The starting design was a nanobody set against the small ribosomal subunit protein uS10 domain-containing protein of Puccinia triticina, with its CDR3 paired along a target strand. Every structure and every effect on binding described here was predicted by computation, and none was measured.

Target sequence: MSYVAKGGEKDYEAGGLPPPKSHRIRITLTSKNVKALEKVCFDLVSRAKDKDLRVKGPVRLPTKRLTITTRKTPCGEGSKTWDRFEMKIHKRLIDLQSPAETVKQITSMSIEPGVEVEVTIAA

Starting nanobody: QVQLQESGGGLVQAGGSLRLSCAASGRDSIILTMGWFRQAPGKEREFVAAINLSSDNTYDADSVKGRFAISRDNAKNTVYLQMNSLKPEDTAVYYCAATGRLTIKTEPESYKYWGQGTQVTVSS

Backbone model:
């Protein structure tokens, strides 16, 4: 009775594949709804910490204000009044050190409606 | 850089089916959403369908809902568009697109990477 041992598996010969490349990852979150924005930030940071990742943030960025000024009566005679509508867009950053695949795992969650999330590799 | 390569286009009779594939390659970018747009001659590029690669959530344009299905295989670098019950008005160049956004957007401006396109022609 004999067993056959075969060499030739390239995957492990030299101790040899480099570890998955870790990137400086920036998650940018924006929303009109501060409460939802902070929930998503908390969830993302928590998931990143559960993966033992280095996490910085969330960092508050300047709030963007959008205003629209309109006339109430475009053609009529009447008091000349204006409606002003203001919208605040809140923004947060979270920085991570992570492989790309781990980022997909962290972001596989329900995102509260109204929150936009973009993930990029930071310089 | 990310490169997107479409395949599977061609000529098919009305009522027929085609399956488009888009393979993403390259490193140093994060892709979380992939989708398909199409452009008929003389028209603007139109959203067709997209899938979030983290959650597998999908979204289809109303014009193709129930006829087209976007999916991906388990080897995370390829998405598919199954096109059934094809109509002559589905004739267009179909483009694969990708972005690092988690939320599926229907505007072309939200997508950073684009393929070269594949022609789909549906005859009467």
């Amino acid at each position: 009775m004999s067993y056959v041992a075969k060499g030739g598996e390239k995957d492990y010969e030299a101790g040899g594949l480099p570890p998955p490349k870790s990137h400086r990852i920036r998650i940018t979150l924006t929303s009109k709804n501060v409460k939802a924005l902070e929930k998503v930030c908390f969830d993302l940071v928590s998931r990143a910490k559960d993966k033992d990742l280095r996490v910085k943030g969330p960092v508050r960025l300047p709030t963007k204000r959008l205003t629209i000024t309109t006339r109430k009566t475009p053609c009529g005679e009447g008091s000349k009044t204006w409606d002003r509508f203001e919208m605040k867009i809140h923004k947060r950053l979270i920085d991570l050190q992570s492989p790309a695949e781990t980022v997909k795992q962290i972001t596989s969650m329900s995102i509260e409606p109204g929150v936009e999330v973009e993930v990029t590799i930071a310089a | 850089q990310v490169q997107l390569q479409e395949s599977g286009g061609g000529l098919v009779q009305a009522g027929g089916s085609l399956r488009l594939s888009c393979a993403a390659s390259g490193r140093d970018s994060i892709i979380l959403t992939m989708g398909w747009f199409r452009q008929a001659p003389g028209k603007e590029r139109e959203f067709v369908a997209a899938i979030n690669l983290s959650s597998d959530n999908t979204y289809d344009a109303d014009s193709v809902k129930g006829r087209f299905a976007i999916s991906r295989d388990n080897a995370k670098n390829t998405v598919y568009l199954q096109m059934n019950s094809l109509k002559p008005e589905d004739t267009a160049v179909y483009y694969c697109a990708a972005t690092g956004r988690l939320t599926i957007k229907t505007e072309p401006e939200s997508y950073k990477y684009w393929g070269q396109g594949t022609q789909v022609t549906v005859s009467s």

Residues are numbered sequentially along each chain, without an antibody scheme. In CDR3, G100 and L102 made backbone-to-backbone hydrogen bonds with target V119 and V117, respectively, and the L102 side chain rested against target T107, I111 and V117. Binder R101 lay against target E118, and K105 formed a salt bridge with target E116. In CDR1, I30 covered a hydrophobic patch of target I25, A100, V119 and I121, L32 touched target V119, and D28 paired with target K21. From CDR2, S54 hydrogen-bonded to target T107 and contacted S108.

The first variant, G100Y with L102F, was predicted to be severely damaging relative to the start. Both mutations put aromatic rings on the CDR3 residues that paired with the target strand, and no reliable binding mode emerged. Crowding was a plausible cause, though neither ring was tested alone.

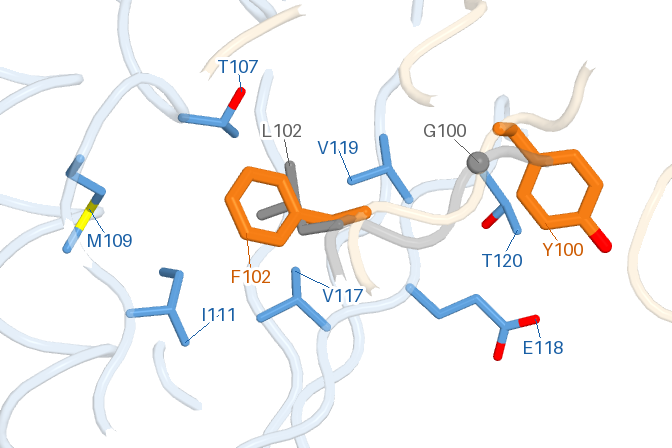
G100Y and L102F near target T107, I111, V117 and V119, with old side chains in gray, new ones in orange and target residues in blue. Throughout, dashed lines are the polar contacts of just the one model drawn; some don't hold up in repeat predictions, and the text doesn't count them.

S55T with K105R was computed to be favorable and became the running best. In CDR2, S55 had made no consistent contact, whereas threonine, with its extra methyl group, leaned on target S108. Arginine preserved the salt bridge from position 105 to target E116. Either mutation could have supplied the gain.

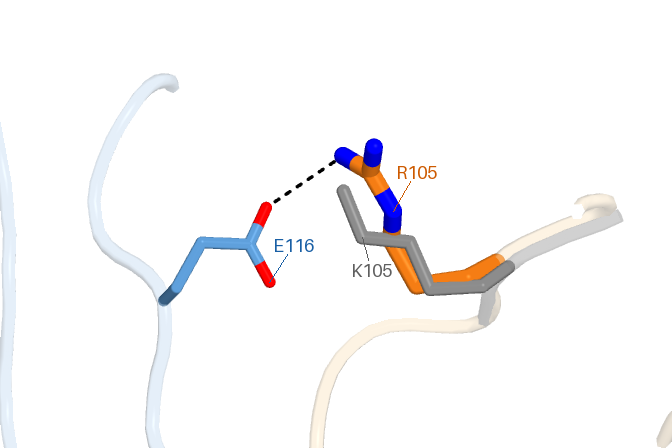
K105R beside target E116.

With D28Y and L32N, predicted affinity fell sharply. In the running best, D28 only grazed target K21, H23 and I121, while L32 sat against target V119. The variant could not be placed with confidence. A polar amide may have been a poor partner for that valine, but the tyrosine could also have contributed.

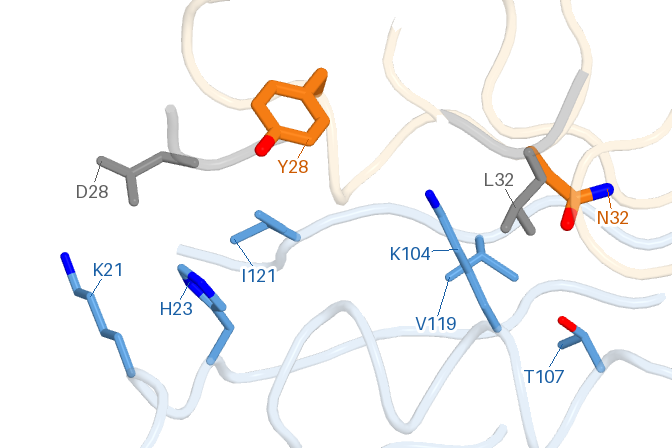
D28Y and L32N overlaid on the earlier design's pose, near target K21, H23, V119 and I121.

S54A with R105S was expected to reduce affinity. S54 had contacted target K104, T107 and S108 and hydrogen-bonded to T107. Alanine, lacking the hydroxyl, kept only the packing and backbone hydrogen bond with S108. Serine at 105 gave up the salt bridge to target E116, so polar interactions were lost at both sites.

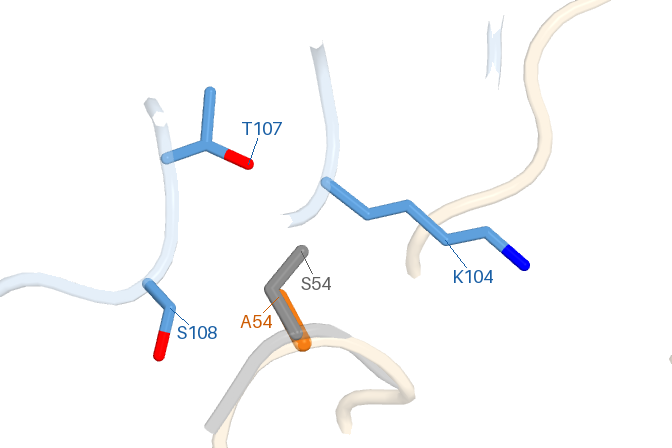
S54A with target K104, T107 and S108.

D28Q with S54Q was computed to be strongly unfavorable. The model settled on no dependable arrangement of the complex. Since D28 had been only marginally involved, the likelier difficulty was fitting a long glutamine where serine met the end of the target helix, although the pair did not isolate that effect.

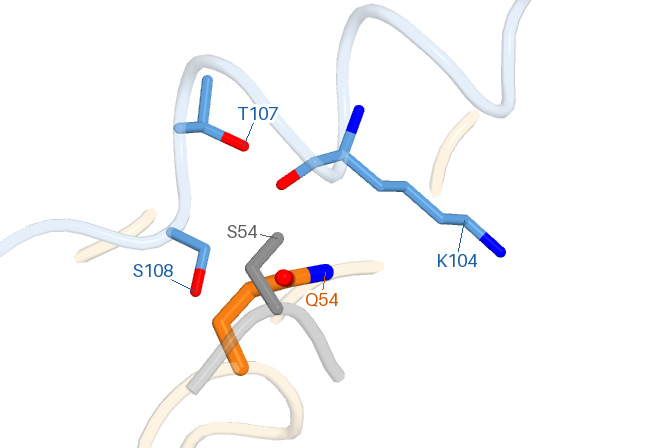
S54Q alongside target K104, T107 and S108.

Predicted affinity fell with I31R and S54T. Position 31 in CDR1 merely brushed target K104 before and after. Threonine at 54 still touched target S108 but lost serine's hydrogen bonds and its contacts with K104 and T107, and binder N77 lost a hydrogen bond to target K104. A hydroxyl alone was apparently not enough to reproduce the serine's fit.

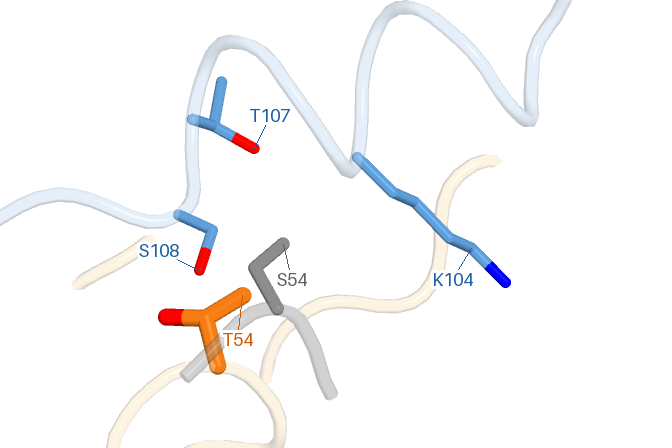
S54T next to target K104, T107 and S108.

S54N with R105H was predicted to be highly damaging. Asparagine retained the hydrogen bond to target T107 and the contact with K104, but let go of S108. Histidine, shorter than arginine and mostly neutral, replaced the salt bridge to target E116 with a hydrogen bond. The bond from binder N77 to target K104 disappeared too, and these losses may have added up.

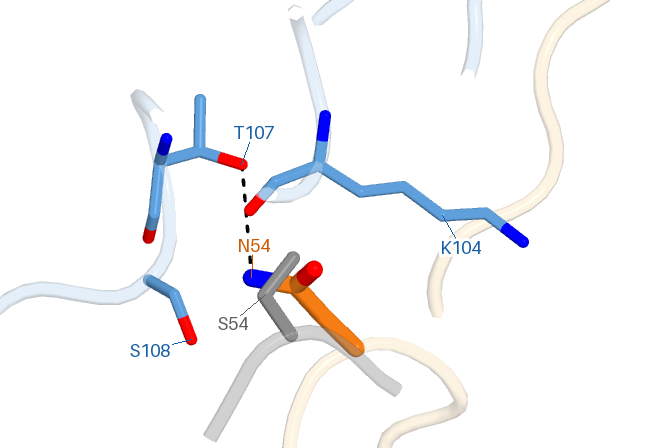
S54N and target residues K104, T107 and S108.

D28Q with G100K was expected to reduce affinity greatly. Glycine had held its backbone against target V119, and with a long, charged side chain there and a neutral one at 28, no trustworthy complex was obtained. Nearby target E118 might have seemed a partner for lysine, but nothing supported such a pairing.

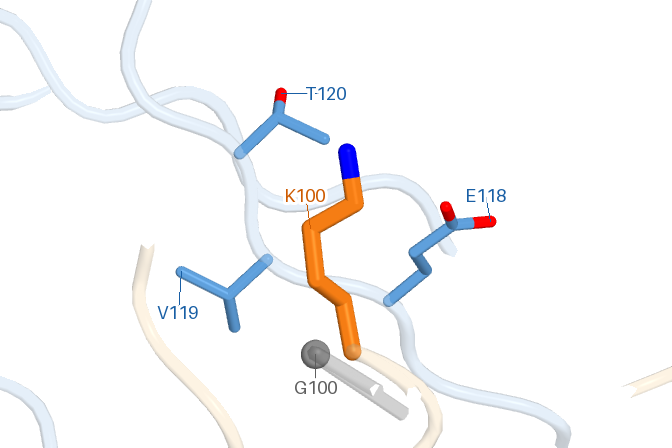
G100K near target E118, V119 and T120.

G100T alone was computed to be strongly unfavorable. Threonine kept the backbone bond to target V119 and added packing and a hydrogen bond with target E118, while binder I30 gained a contact with target V103. These contacts did not explain the decline, a reminder that added interactions need not improve a design.

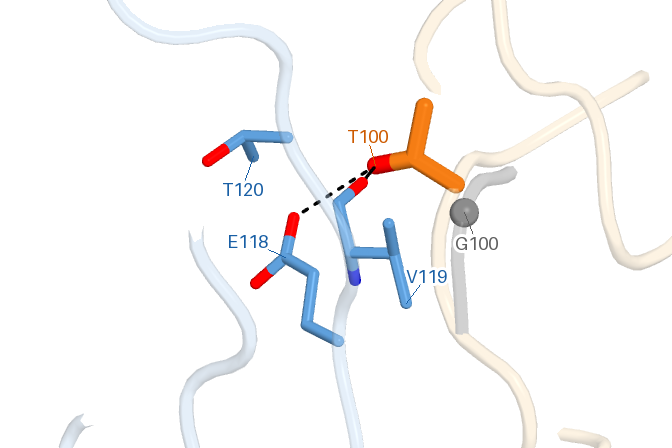
G100T beside target E118, V119 and T120.

Predicted affinity fell steeply with R101V and L102T. In the running best, R101 formed a salt bridge with target E116 and lay along E118, while L102 nestled among target T107, I111 and V117. The mutations removed a positive charge and shrank a hydrophobic side chain at once, leaving the nanobody's position uncertain.

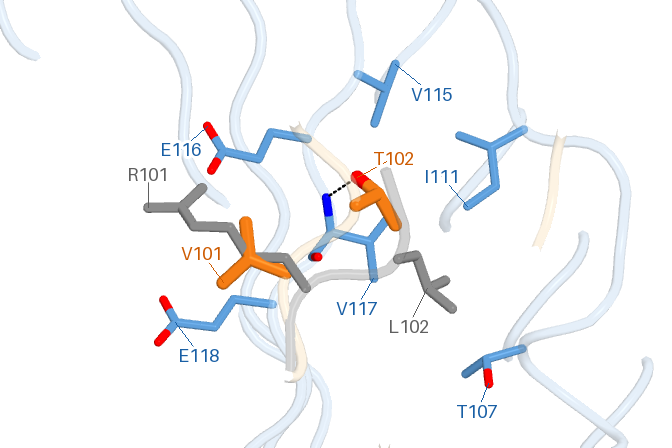
R101V and L102T with target T107, I111, E116, V117 and E118.

I30E with R105Y was predicted to be severely damaging. No convincing binding mode remained. Glutamate would have brought a charge onto the nonpolar patch that I30 covered, and tyrosine could not supply arginine's salt bridge to target E116. Either mismatch could have been costly.

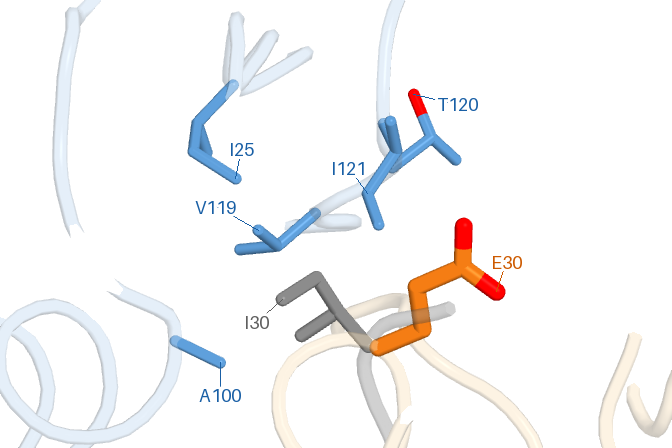
I30E superimposed on the earlier design's pose, with target I25, A100, V119 and I121.

R101S by itself was computed to be unfavorable. Serine found a hydrogen bond to the backbone of target V117, but surrendered the salt bridge with E116 and the packing along E118. This suggested that arginine's reach and charge suited the acidic side of the strand better than a short polar group did.

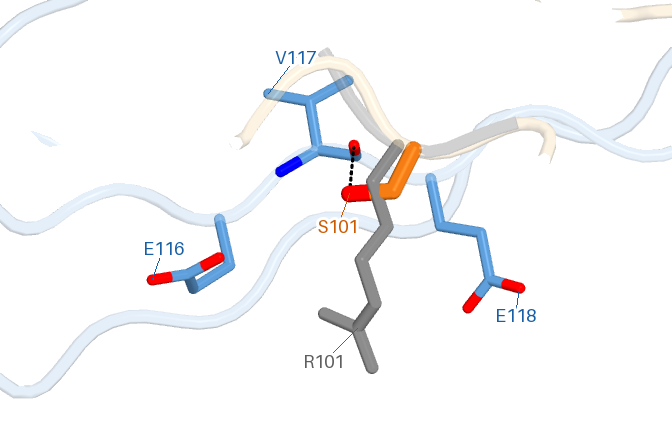
R101S alongside target E116, V117 and E118.

The single mutation L102S was expected to reduce affinity drastically. Without leucine against target T107, I111 and V117, the complex could no longer be modelled reliably. Serine has the same backbone groups available for strand pairing, so the result pointed to the hydrophobic side chain as an anchor.

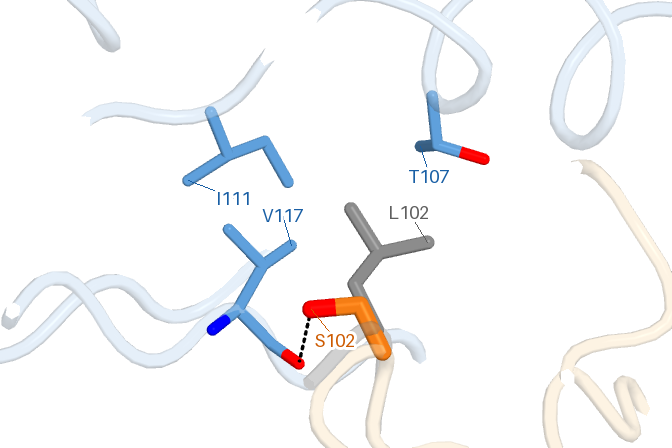
L102S among target T107, I111 and V117.

I30Y with G100T was predicted to be tolerated, about level with the running best, and was not kept. Tyrosine covered the same patch as isoleucine, extended to target H23, P99 and V103, and hydrogen-bonded to H23 and the backbone of S98. T100 hydrogen-bonded to target E118 and V119, while framework R72 came near the like-charged target K104. Given how G100T had fared alone, the tyrosine appeared to compensate for it.

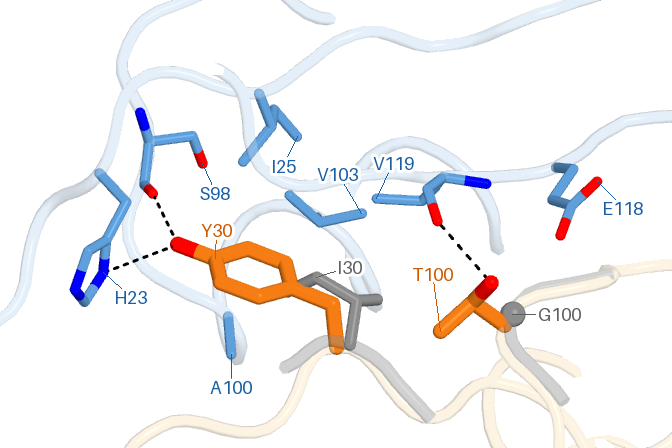
I30Y and G100T with target H23, I25, S98, A100, V103, E118 and V119.

S54D with R101A was computed to be highly unfavorable. It put a carboxylate where serine had bonded to target T107 and removed the arginine that engaged target E116 and E118. The resulting placement was too uncertain to show which mutation mattered more.

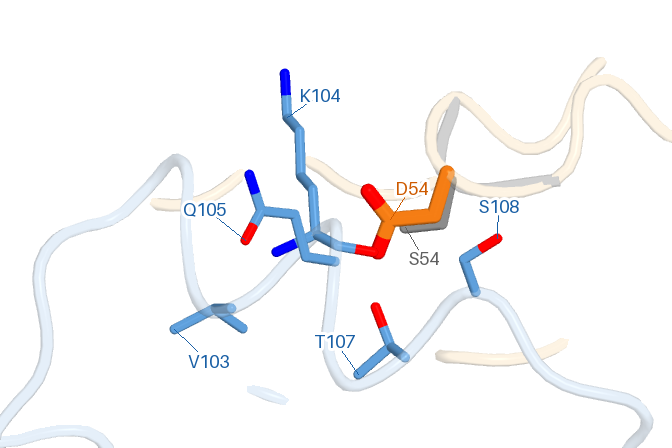
S54D laid over the earlier design's pose, near target K104, T107 and S108.

Predicted affinity rose with S29A and S110Y, and both were carried into the running best. Position 29 in CDR1 only skimmed target I121 as either residue, and position 110 in CDR3 had no lasting target contact before or after. Elsewhere, binder R101 gained a salt bridge with target E118, and binder T103 lost a hydrogen bond to target E116. The benefit may have been indirect, as the mutated residues' own contacts did not account for it.

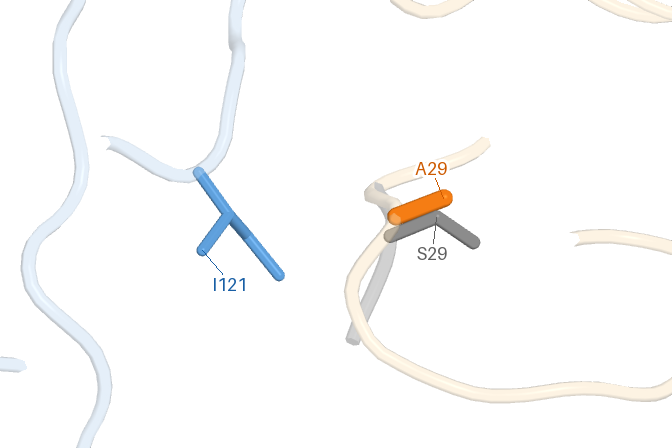
S29A beside target I121.

I31L with G100T left predicted affinity essentially unchanged, and the running best stood. Leucine, like isoleucine, scarcely reached target K104. T100 kept the backbone bond to target V119 and added a hydrogen bond to E118. Binder I30 traded target I25 for V103, and binder K112 gained a salt bridge with target E118. The cost of threonine at 100 thus seemed to depend on the surrounding sequence.

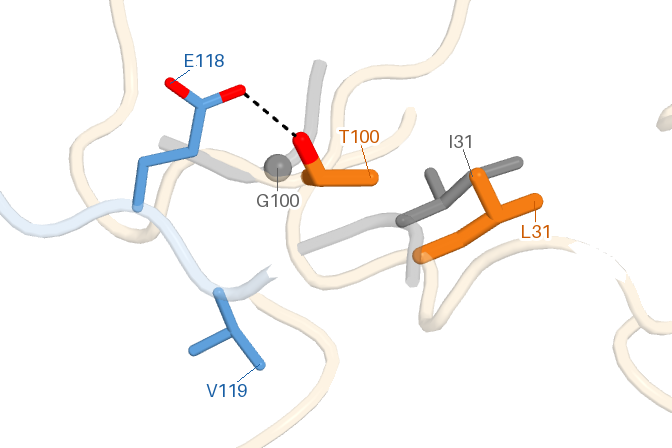
I31L and G100T, with target E118 and V119.

T103R was predicted to be advantageous and joined the running best. In CDR3, threonine had simply rested against target E116. Arginine formed a salt bridge with it and hydrogen-bonded to the backbone of target E112 and V115 in the adjoining loop. Its length, charge and multiple hydrogen-bond donors probably explained the gain. Binder S54 also regained contact with target K104, while R72 moved close to that like charge.

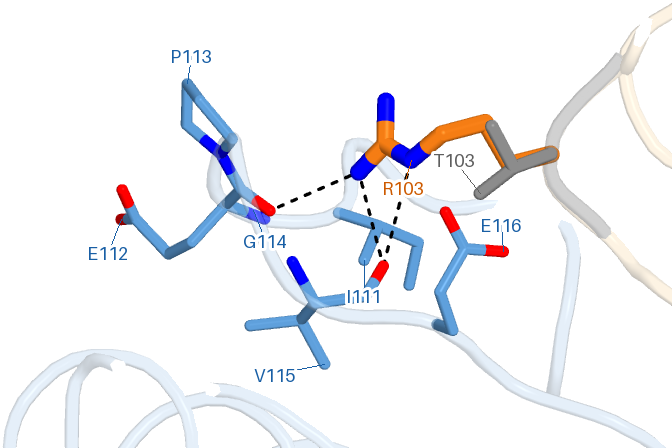
T103R with the target stretch from I111 to E116.

This last variant was the best overall, carrying S29A, S55T, T103R, K105R and S110Y. It was predicted to bind far better than the start, and its interface was modelled with confidence.

Final nanobody: QVQLQESGGGLVQAGGSLRLSCAASGRDAIILTMGWFRQAPGKEREFVAAINLSTDNTYDADSVKGRFAISRDNAKNTVYLQMNSLKPEDTAVYYCAATGRLRIRTEPEYYKYWGQGTQVTVSS

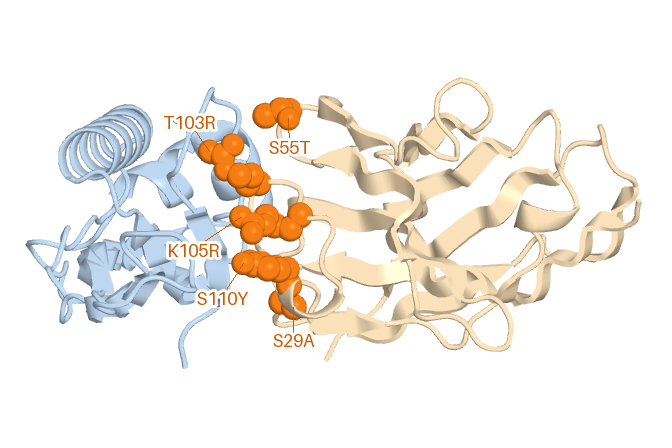
The whole final complex, with the target in pale blue, the binder in pale orange and side chains that differ from the start as orange spheres.

Overall, the predictions favored a binder whose CDR3 backbone pairs with target V117 and V119, with hydrophobic side chains close by. The clearest requirement was a leucine-like anchor at binder 102 against target T107, I111 and V117. Binder I30 and L32 covered the nonpolar surface around target V119, and tyrosine at 30 was accommodated alongside G100T. The acidic target residues E116 and E118 favored long, positive side chains at binder 101, 103 and 105, with single mutations supporting arginine at the first two. Near target T107 and S108, the preferred pair was a small serine at 54 and threonine at 55, though neither position was varied alone.

The predictions argued against small polar replacements for L102 or R101. Variants that replaced S54, removed the charge at 105, put glutamate at 30 or asparagine at 32, or added a large side chain at 100 also fared poorly, always in company with another mutation. Glycine remained the safest choice at 100, since variants with threonine there at best broke even.